The starting design is a nanobody directed against a helix-destabilizing protein from Gammaproteobacteria.

Target sequence: MIRALVTGTLHNDPQARTSQNGKPFTTGKLKADATENGIVWVSLIGFQETGERLAALKAGQAISISGRAKLTAWLDKAGDPQAGLDVVIDELVTLRPKPKPKTEPAQAGFDDELTI

Starting binder sequence: EVQLVESGGGVVQPGRSLRLSCAASGFTFSSYSMHWVRQAPGKGLEWIGNIDRTGSTDYNPSLKSLVTISRDDSTNTLYLQMNSLRAEDTAIYYCARPFEPYRSYPHIDLLGYWGKGTLVTVSS

Here is the predicted structure of the unmutated complex.
Amino acid sequence: MIRALVTGTLHNDPQARTSQNGKPFTTGKLKADATENGIVWVSLIGFQETGERLAALKAGQAISISGRAKLTAWLDKAGDPQAGLDVVIDELVTLRPKPKPKTEPAQAGFDDELTI
Amino acid sequence: EVQLVESGGGVVQPGRSLRLSCAASGFTFSSYSMHWVRQAPGKGLEWIGNIDRTGSTDYNPSLKSLVTISRDDSTNTLYLQMNSLRAEDTAIYYCARPFEPYRSYPHIDLLGYWGKGTLVTVSS
Repeated sequence: MIRALVTGTLHNDPQARTSQNGKPFTTGKLKADATENGIVWVSLIGFQETGERLAALKAGQAISISGRAKLTAWLDKAGDPQAGLDVVIDELVTLRPKPKPKTEPAQAGFDDELTI
Repeated sequence: EVQLVESGGGVVQPGRSLRLSCAASGFTFSSYSMHWVRQAPGKGLEWIGNIDRTGSTDYNPSLKSLVTISRDDSTNTLYLQMNSLRAEDTAIYYCARPFEPYRSYPHIDLLGYWGKGTLVTVSS
């Protein structure tokens, strides 16, 4: 058994799912910056309370997770080897996001009026 | 559409062997670990084991001496060989696939797609 502790940012919104037994769980994808080793992709799964905490998060949030891990490897569509981690999380901590530079006013003209 | 179709079930006598097959379609079979799960009458689901995309297997320790999982990526077929069958091996046998490709962690709750199952009855 391998256990991992990984810090990174969520690549997309986590997805709540239901198993065949009606048990809720959540899947996610974590982007871990391994610095000179580039990006390491981490597939997350959370059950029960940890799964609920994961499901409440959004893409771009910084988190730290720990859990049981397996190494993954595959060939992408171009035939290049890829590697990553597959982690069943048992602990999740949200991190304070870095402040963005204040350039202003970002998303003017939101279009909620168009969705009548 | 993901489809998994089990076959090879039936009535067998104790002590005999049986091989189950699972025909897979609607996805890139070679990119997924594949799993066998069974459910005895009145009982919960019991994970039997899996085989990953490299052919490496992992088994439920209570069943390890009785079963062998194999795969044939050229025919998109998963196999379960069962030996020395006993009455307690009577169950519906399912093949299953994880939600995501390349997911290696062997756990029953990670399985997103299931076949209809094939019934095996071990009758003395």

All structures and binding effects described here are computational predictions, not measurements. Numbering is sequential along each chain and follows no antibody scheme, and all edits are to the binder.

The binder lays CDR3 across the target's strands. Its Arg103, Ser104 and Tyr105 gather around target Asp86, while its Phe99, Tyr102 and Leu110 rest against target Phe25, Trp74 and Ile45, respectively. Binder Asp109 pairs with target Lys23. Outside this loop, CDR2 Arg53 meets target Ala73 and Trp74, and framework Trp114 touches target Gln20. This design is the first baseline.

## Round 1

Against the baseline, the Y102F+R103N+Y105H variant is predicted to lose on affinity. Binder Arg103 gives up its salt bridge to target Asp86, and a smaller ring replaces Tyr105, which covers target Lys70, Asp86 and Val88. The variant cannot be placed reliably, and no single edit can be blamed.

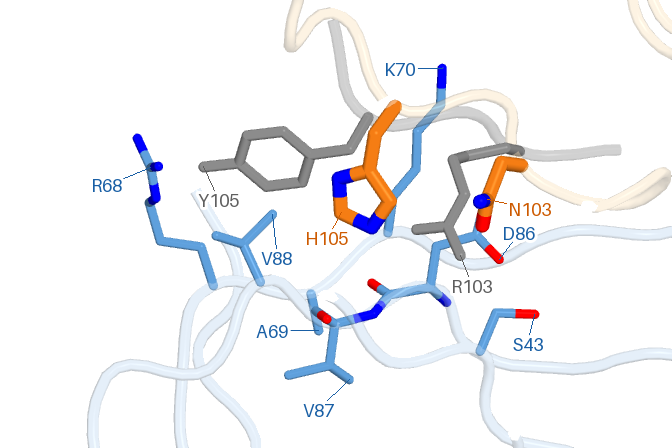
Y105H and R103N near target Ser43, Lys70 and Asp86, with old side chains gray, new ones orange and target residues blue. Here and below, any dashes link polar atoms that lie close in one sampled model; the discussion ignores those that don't recur across predictions.

## Round 2

Variant L110I+G112N has lower predicted affinity than the baseline. Binder Leu110, lying against target Ile45, changes its branching, while Gly112 has no lasting target contact. Replacing glycine may restrict the CDR3 backbone, but the new geometry is uncertain.

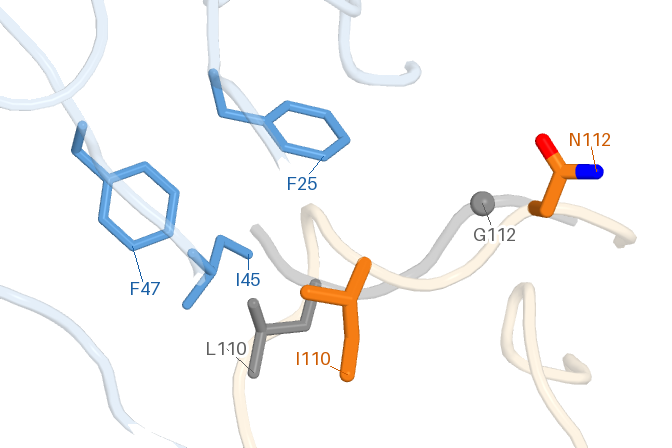
L110I and G112N with target Phe25, Ile45 and Phe47.

## Round 3

For E100W+R103E, the computed verdict is a loss. Binder Glu100, which only grazes target Arg17 and Thr27, becomes much bulkier, and position 103 turns negative beside target Asp86. Crowding and repulsion are plausible, though no dependable pose shows either.

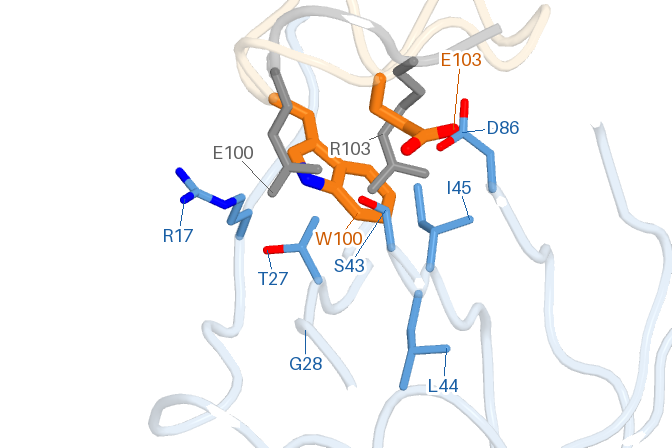
E100W and R103E with target Arg17, Thr27 and Asp86.

## Round 4

The R103F+S104D+D109I variant loses to the baseline on predicted affinity. It removes the charges that pair with target Asp86 and Lys23, and adds an acid where the backbone of binder Ser104 bonds to target Lys70 and Asp86. Charge matching may suffer, but the new contacts are unresolved.

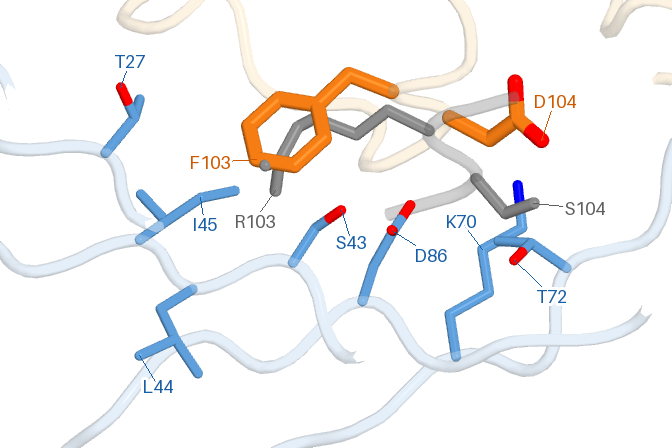
R103F and S104D with target Ser43, Lys70 and Asp86.

## Round 5

Variant R53L+E100T+Y105F shows lower modelled affinity. Leucine cannot make the hydrogen bond from binder Arg53 to the target Ala73 backbone, and phenylalanine lacks the hydroxyl with which binder Tyr105 can bond to target Arg68. Without a settled pose, these effects cannot be separated from the shortening of binder Glu100.

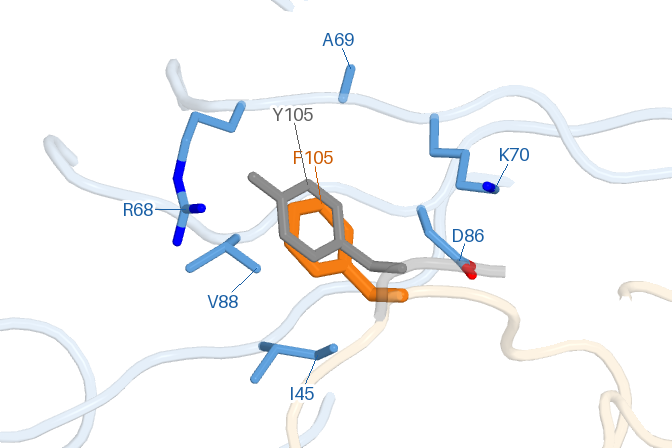
Y105F with target Arg68, Lys70 and Val88.

## Round 6

P106Y+L110S+G112T is computed as a loss. Binder Pro106 only brushes target Lys70, but replacing both a proline and a glycine could reshape CDR3. Serine also offers target Ile45 less nonpolar surface than leucine does. Where the altered loop sits is unclear.

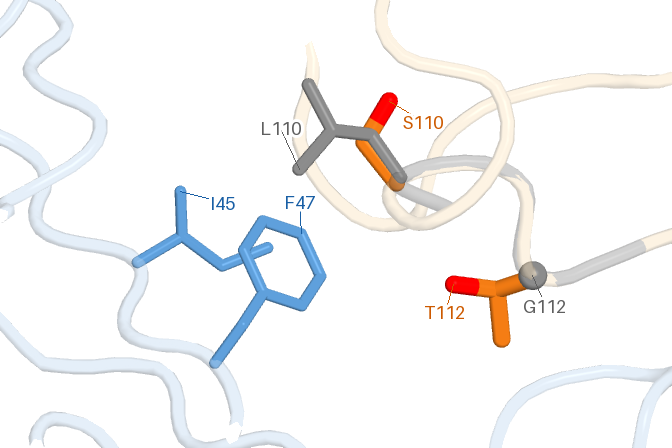
L110S and G112T laid onto the earlier pose, with target Ile45 and Phe47.

## Round 7

Against the baseline, R53Y+Y105F+D109T is expected to lose on affinity. The binder again sheds Arg53 and the Tyr105 hydroxyl, and threonine cannot sustain the salt bridge to target Lys23. Lost polar contacts are a possible cause, although the variant's placement is doubtful.

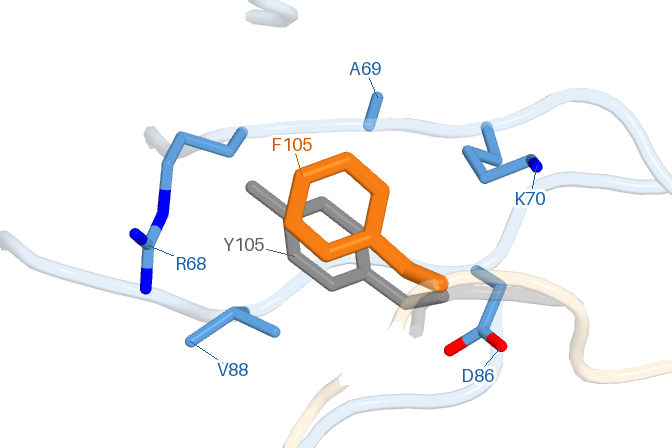
Y105F laid onto the earlier pose, with target Arg68, Lys70 and Asp86.

## Round 8

Predicted affinity is lower for R53K+E100I+Y102F, so the starting design remains the baseline. Two conservative edits affect binder residues touching target Trp74, while E100I removes an acid near target Arg17. No trustworthy pose emerges, and the contacts do not explain the result.

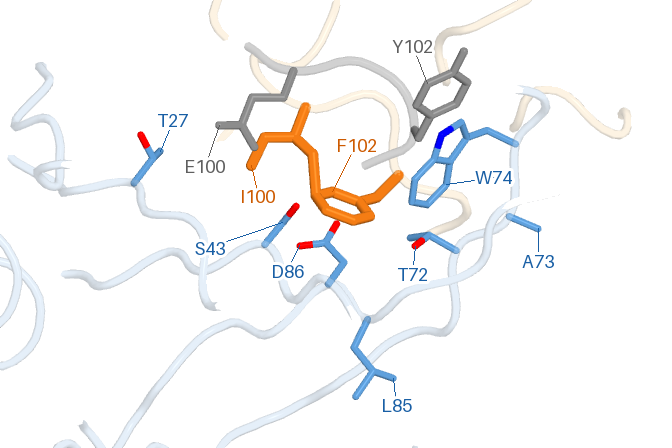
Y102F and E100I laid onto the earlier pose, with target Thr27 and Trp74.

## Round 9

R53V+D58Q+H107L gives a computed gain, and all three edits enter the baseline. In CDR2, Val53 drops the hydrogen bond to target Ala73 but stays against target Trp74. Two previously unengaged binder positions find partners: Gln58 hydrogen-bonds to target Lys70, and Leu107 in CDR3 meets target Phe47.

Elsewhere, binder Thr54 reaches target Ala73, binder Ser104 bonds to the target Leu71 backbone, and binder Tyr105 touches target Ile45. The broader interface probably accounts for the gain, which belongs to the edits jointly.

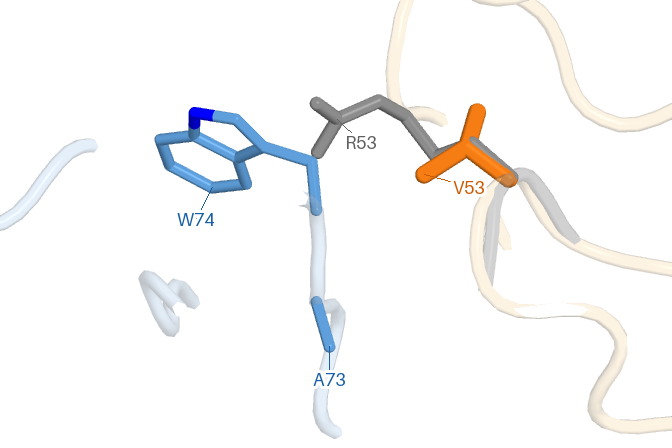
R53V with target Ala73 and Trp74, the old binder laid onto the new pose.

## Round 10

Against the new baseline, R103N loses heavily on predicted affinity. Binder Arg103 now lies along target Ser43 and Ile45, bonds to the target Leu44 backbone and pairs with target Asp86. Short, polar asparagine probably fills this site poorly. Its contacts are undetermined, so either lost packing or lost charge could be responsible.

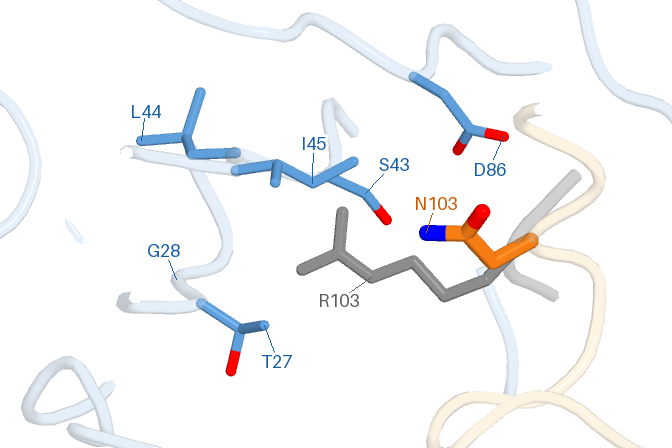
R103N with target Ser43, Leu44, Ile45 and Asp86.

## Round 11

Variant E100N+L107D+D109N has far lower modelled affinity. In the baseline, binder Glu100 forms a salt bridge with target Arg17, and binder Asp109 hydrogen-bonds to target Ser19. Both acids become neutral, while L107D puts a charge beside the ring of target Phe47. Any of these could contribute, and the resulting arrangement is uncertain.

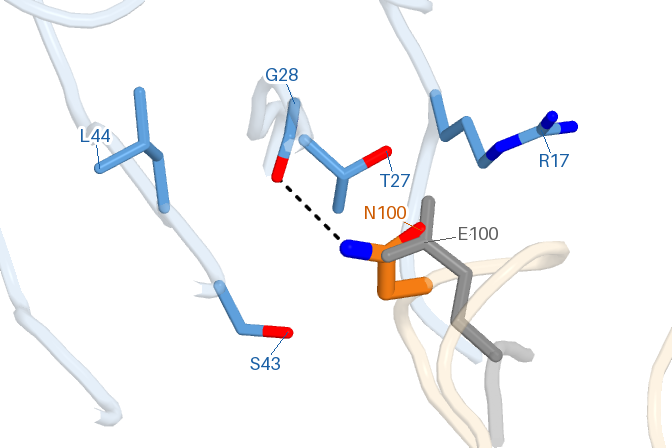
E100N with target Arg17 and Thr27.

## Round 12

For E100Q, the computed verdict is a large loss. Binder Glu100 hydrogen-bonds to target Thr27 as well as pairing with target Arg17. Glutamine has nearly the same size and can still form hydrogen bonds, so this lone edit suggests that the negative charge matters, even without a reliable structure.

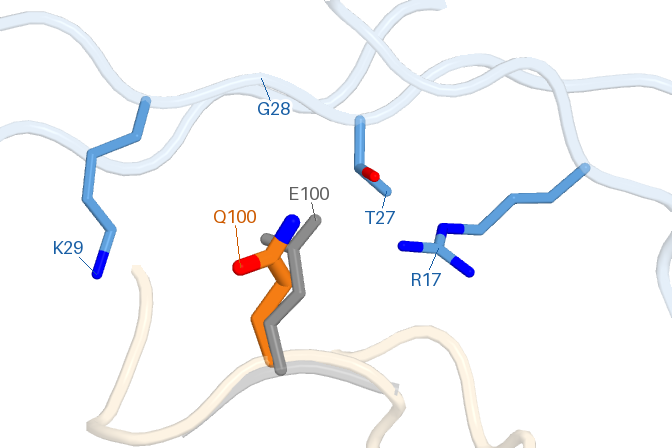
E100Q laid onto the earlier pose, with target Arg17 and Thr27.

## Round 13

V53I+L107D falls far behind the baseline on predicted affinity. Isoleucine adds a carbon beside target Trp74, and aspartate replaces the leucine against target Phe47. A charge at this nonpolar contact seems the likelier cost, as it may be in round 11, but the edit is not isolated and the pose is unsettled.

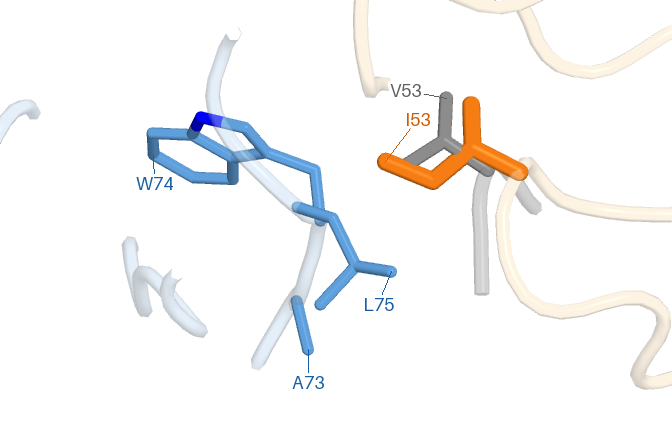
V53I with target Ala73, Trp74 and Leu75.

## Round 14

Variant V53F+F99G+R103I shows much lower computed affinity. F99G deletes the ring resting on target Arg17 and Phe25, V53F adds bulk near target Trp74, and R103I removes the charge facing target Asp86. The variant has no well-defined placement, and the loss cannot be apportioned.

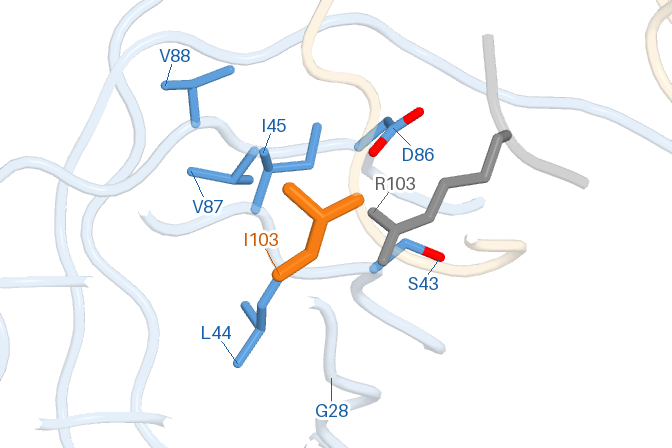
R103I laid onto the earlier pose, with target Ser43, Ile45 and Asp86.

## Round 15

Y102F+L110I yields a predicted gain, and both edits are carried forward. Binder Phe102 keeps the contact with target Trp74, and binder Ile110 keeps those with target Phe25 and Ile45. Binder Asp109 loses its hydrogen bond to target Ser19.

These contacts do not explain the improvement, though a closer nonpolar fit is possible. Both edits also occur in earlier losing variants, which shows how little a combination says about each member.

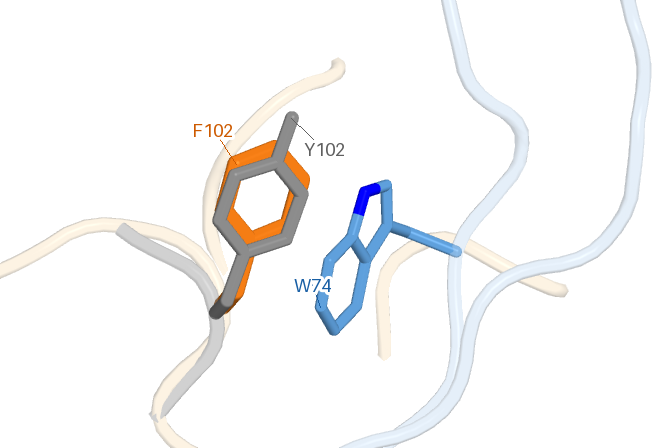
Y102F with target Trp74.

## Round 16

Against the baseline, R103I wins by a wide margin on predicted affinity and is retained. Binder Ile103 still lies against target Ser43, Ile45 and Asp86, but gives up the salt bridge, the bond to the target Leu44 backbone and the contact with target Thr27. Binder Val53 and Gln58 gain packing against target Leu75 and Lys70, respectively, and the backbone of binder Phe102 bonds to target Thr72.

The salt bridge therefore appears dispensable. Read with round 10, this suggests that the site rewards nonpolar packing, which isoleucine and the stem of arginine supply better than asparagine. The loss in round 14 probably reflects the accompanying edits or the different baseline.

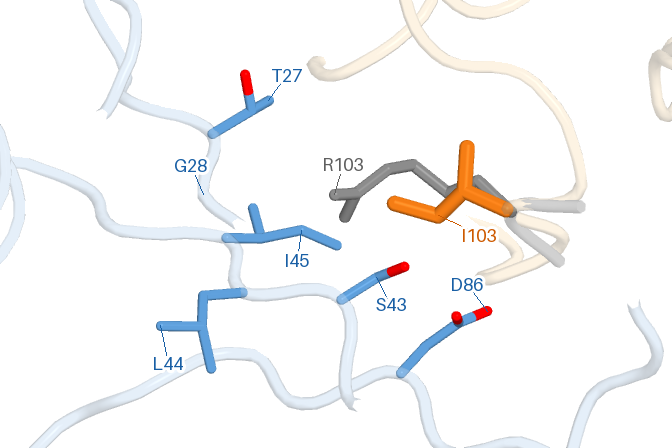
R103I with target Thr27, Ser43, Ile45 and Asp86.

## Final design and target preferences

The best design overall carries R53V+D58Q+Y102F+R103I+H107L+L110I and is predicted to bind far better than the start.

Final binder sequence: EVQLVESGGGVVQPGRSLRLSCAASGFTFSSYSMHWVRQAPGKGLEWIGNIDVTGSTQYNPSLKSLVTISRDDSTNTLYLQMNSLRAEDTAIYYCARPFEPFISYPLIDILGYWGKGTLVTVSS

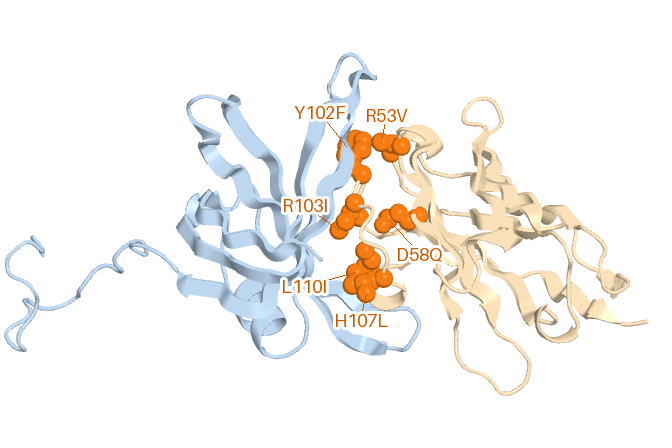
The whole final complex, with the target pale blue, the binder pale orange and side chains that differ from the start as orange spheres.

The predictions favor a largely nonpolar CDR3 face. Binder Ile103, Tyr105 and Ile110 converge on target Ile45, and binder Leu107 covers target Phe47. Aromatic rings at binder positions 99 and 102 meet target Phe25 and Trp74. In CDR2, a compact Val53 ends up against target Ala73 and Leu75, with Gln58 against target Lys70.

Polar contacts complete the interface. Binder Glu100 and Asp109 pair with target Arg17 and Lys23, and the backbone at binder positions 104 and 105 bonds to target Asp86.

Single edits most directly support an acid at binder position 100 and a branched nonpolar residue at 103, and argue against glutamine at the former and asparagine at the latter. On the weaker evidence of combined edits, the predictions also disfavor removing the ring at 99, replacing the tyrosine at 105, placing an acid at 107, neutralizing 109 or putting a small polar residue at 110.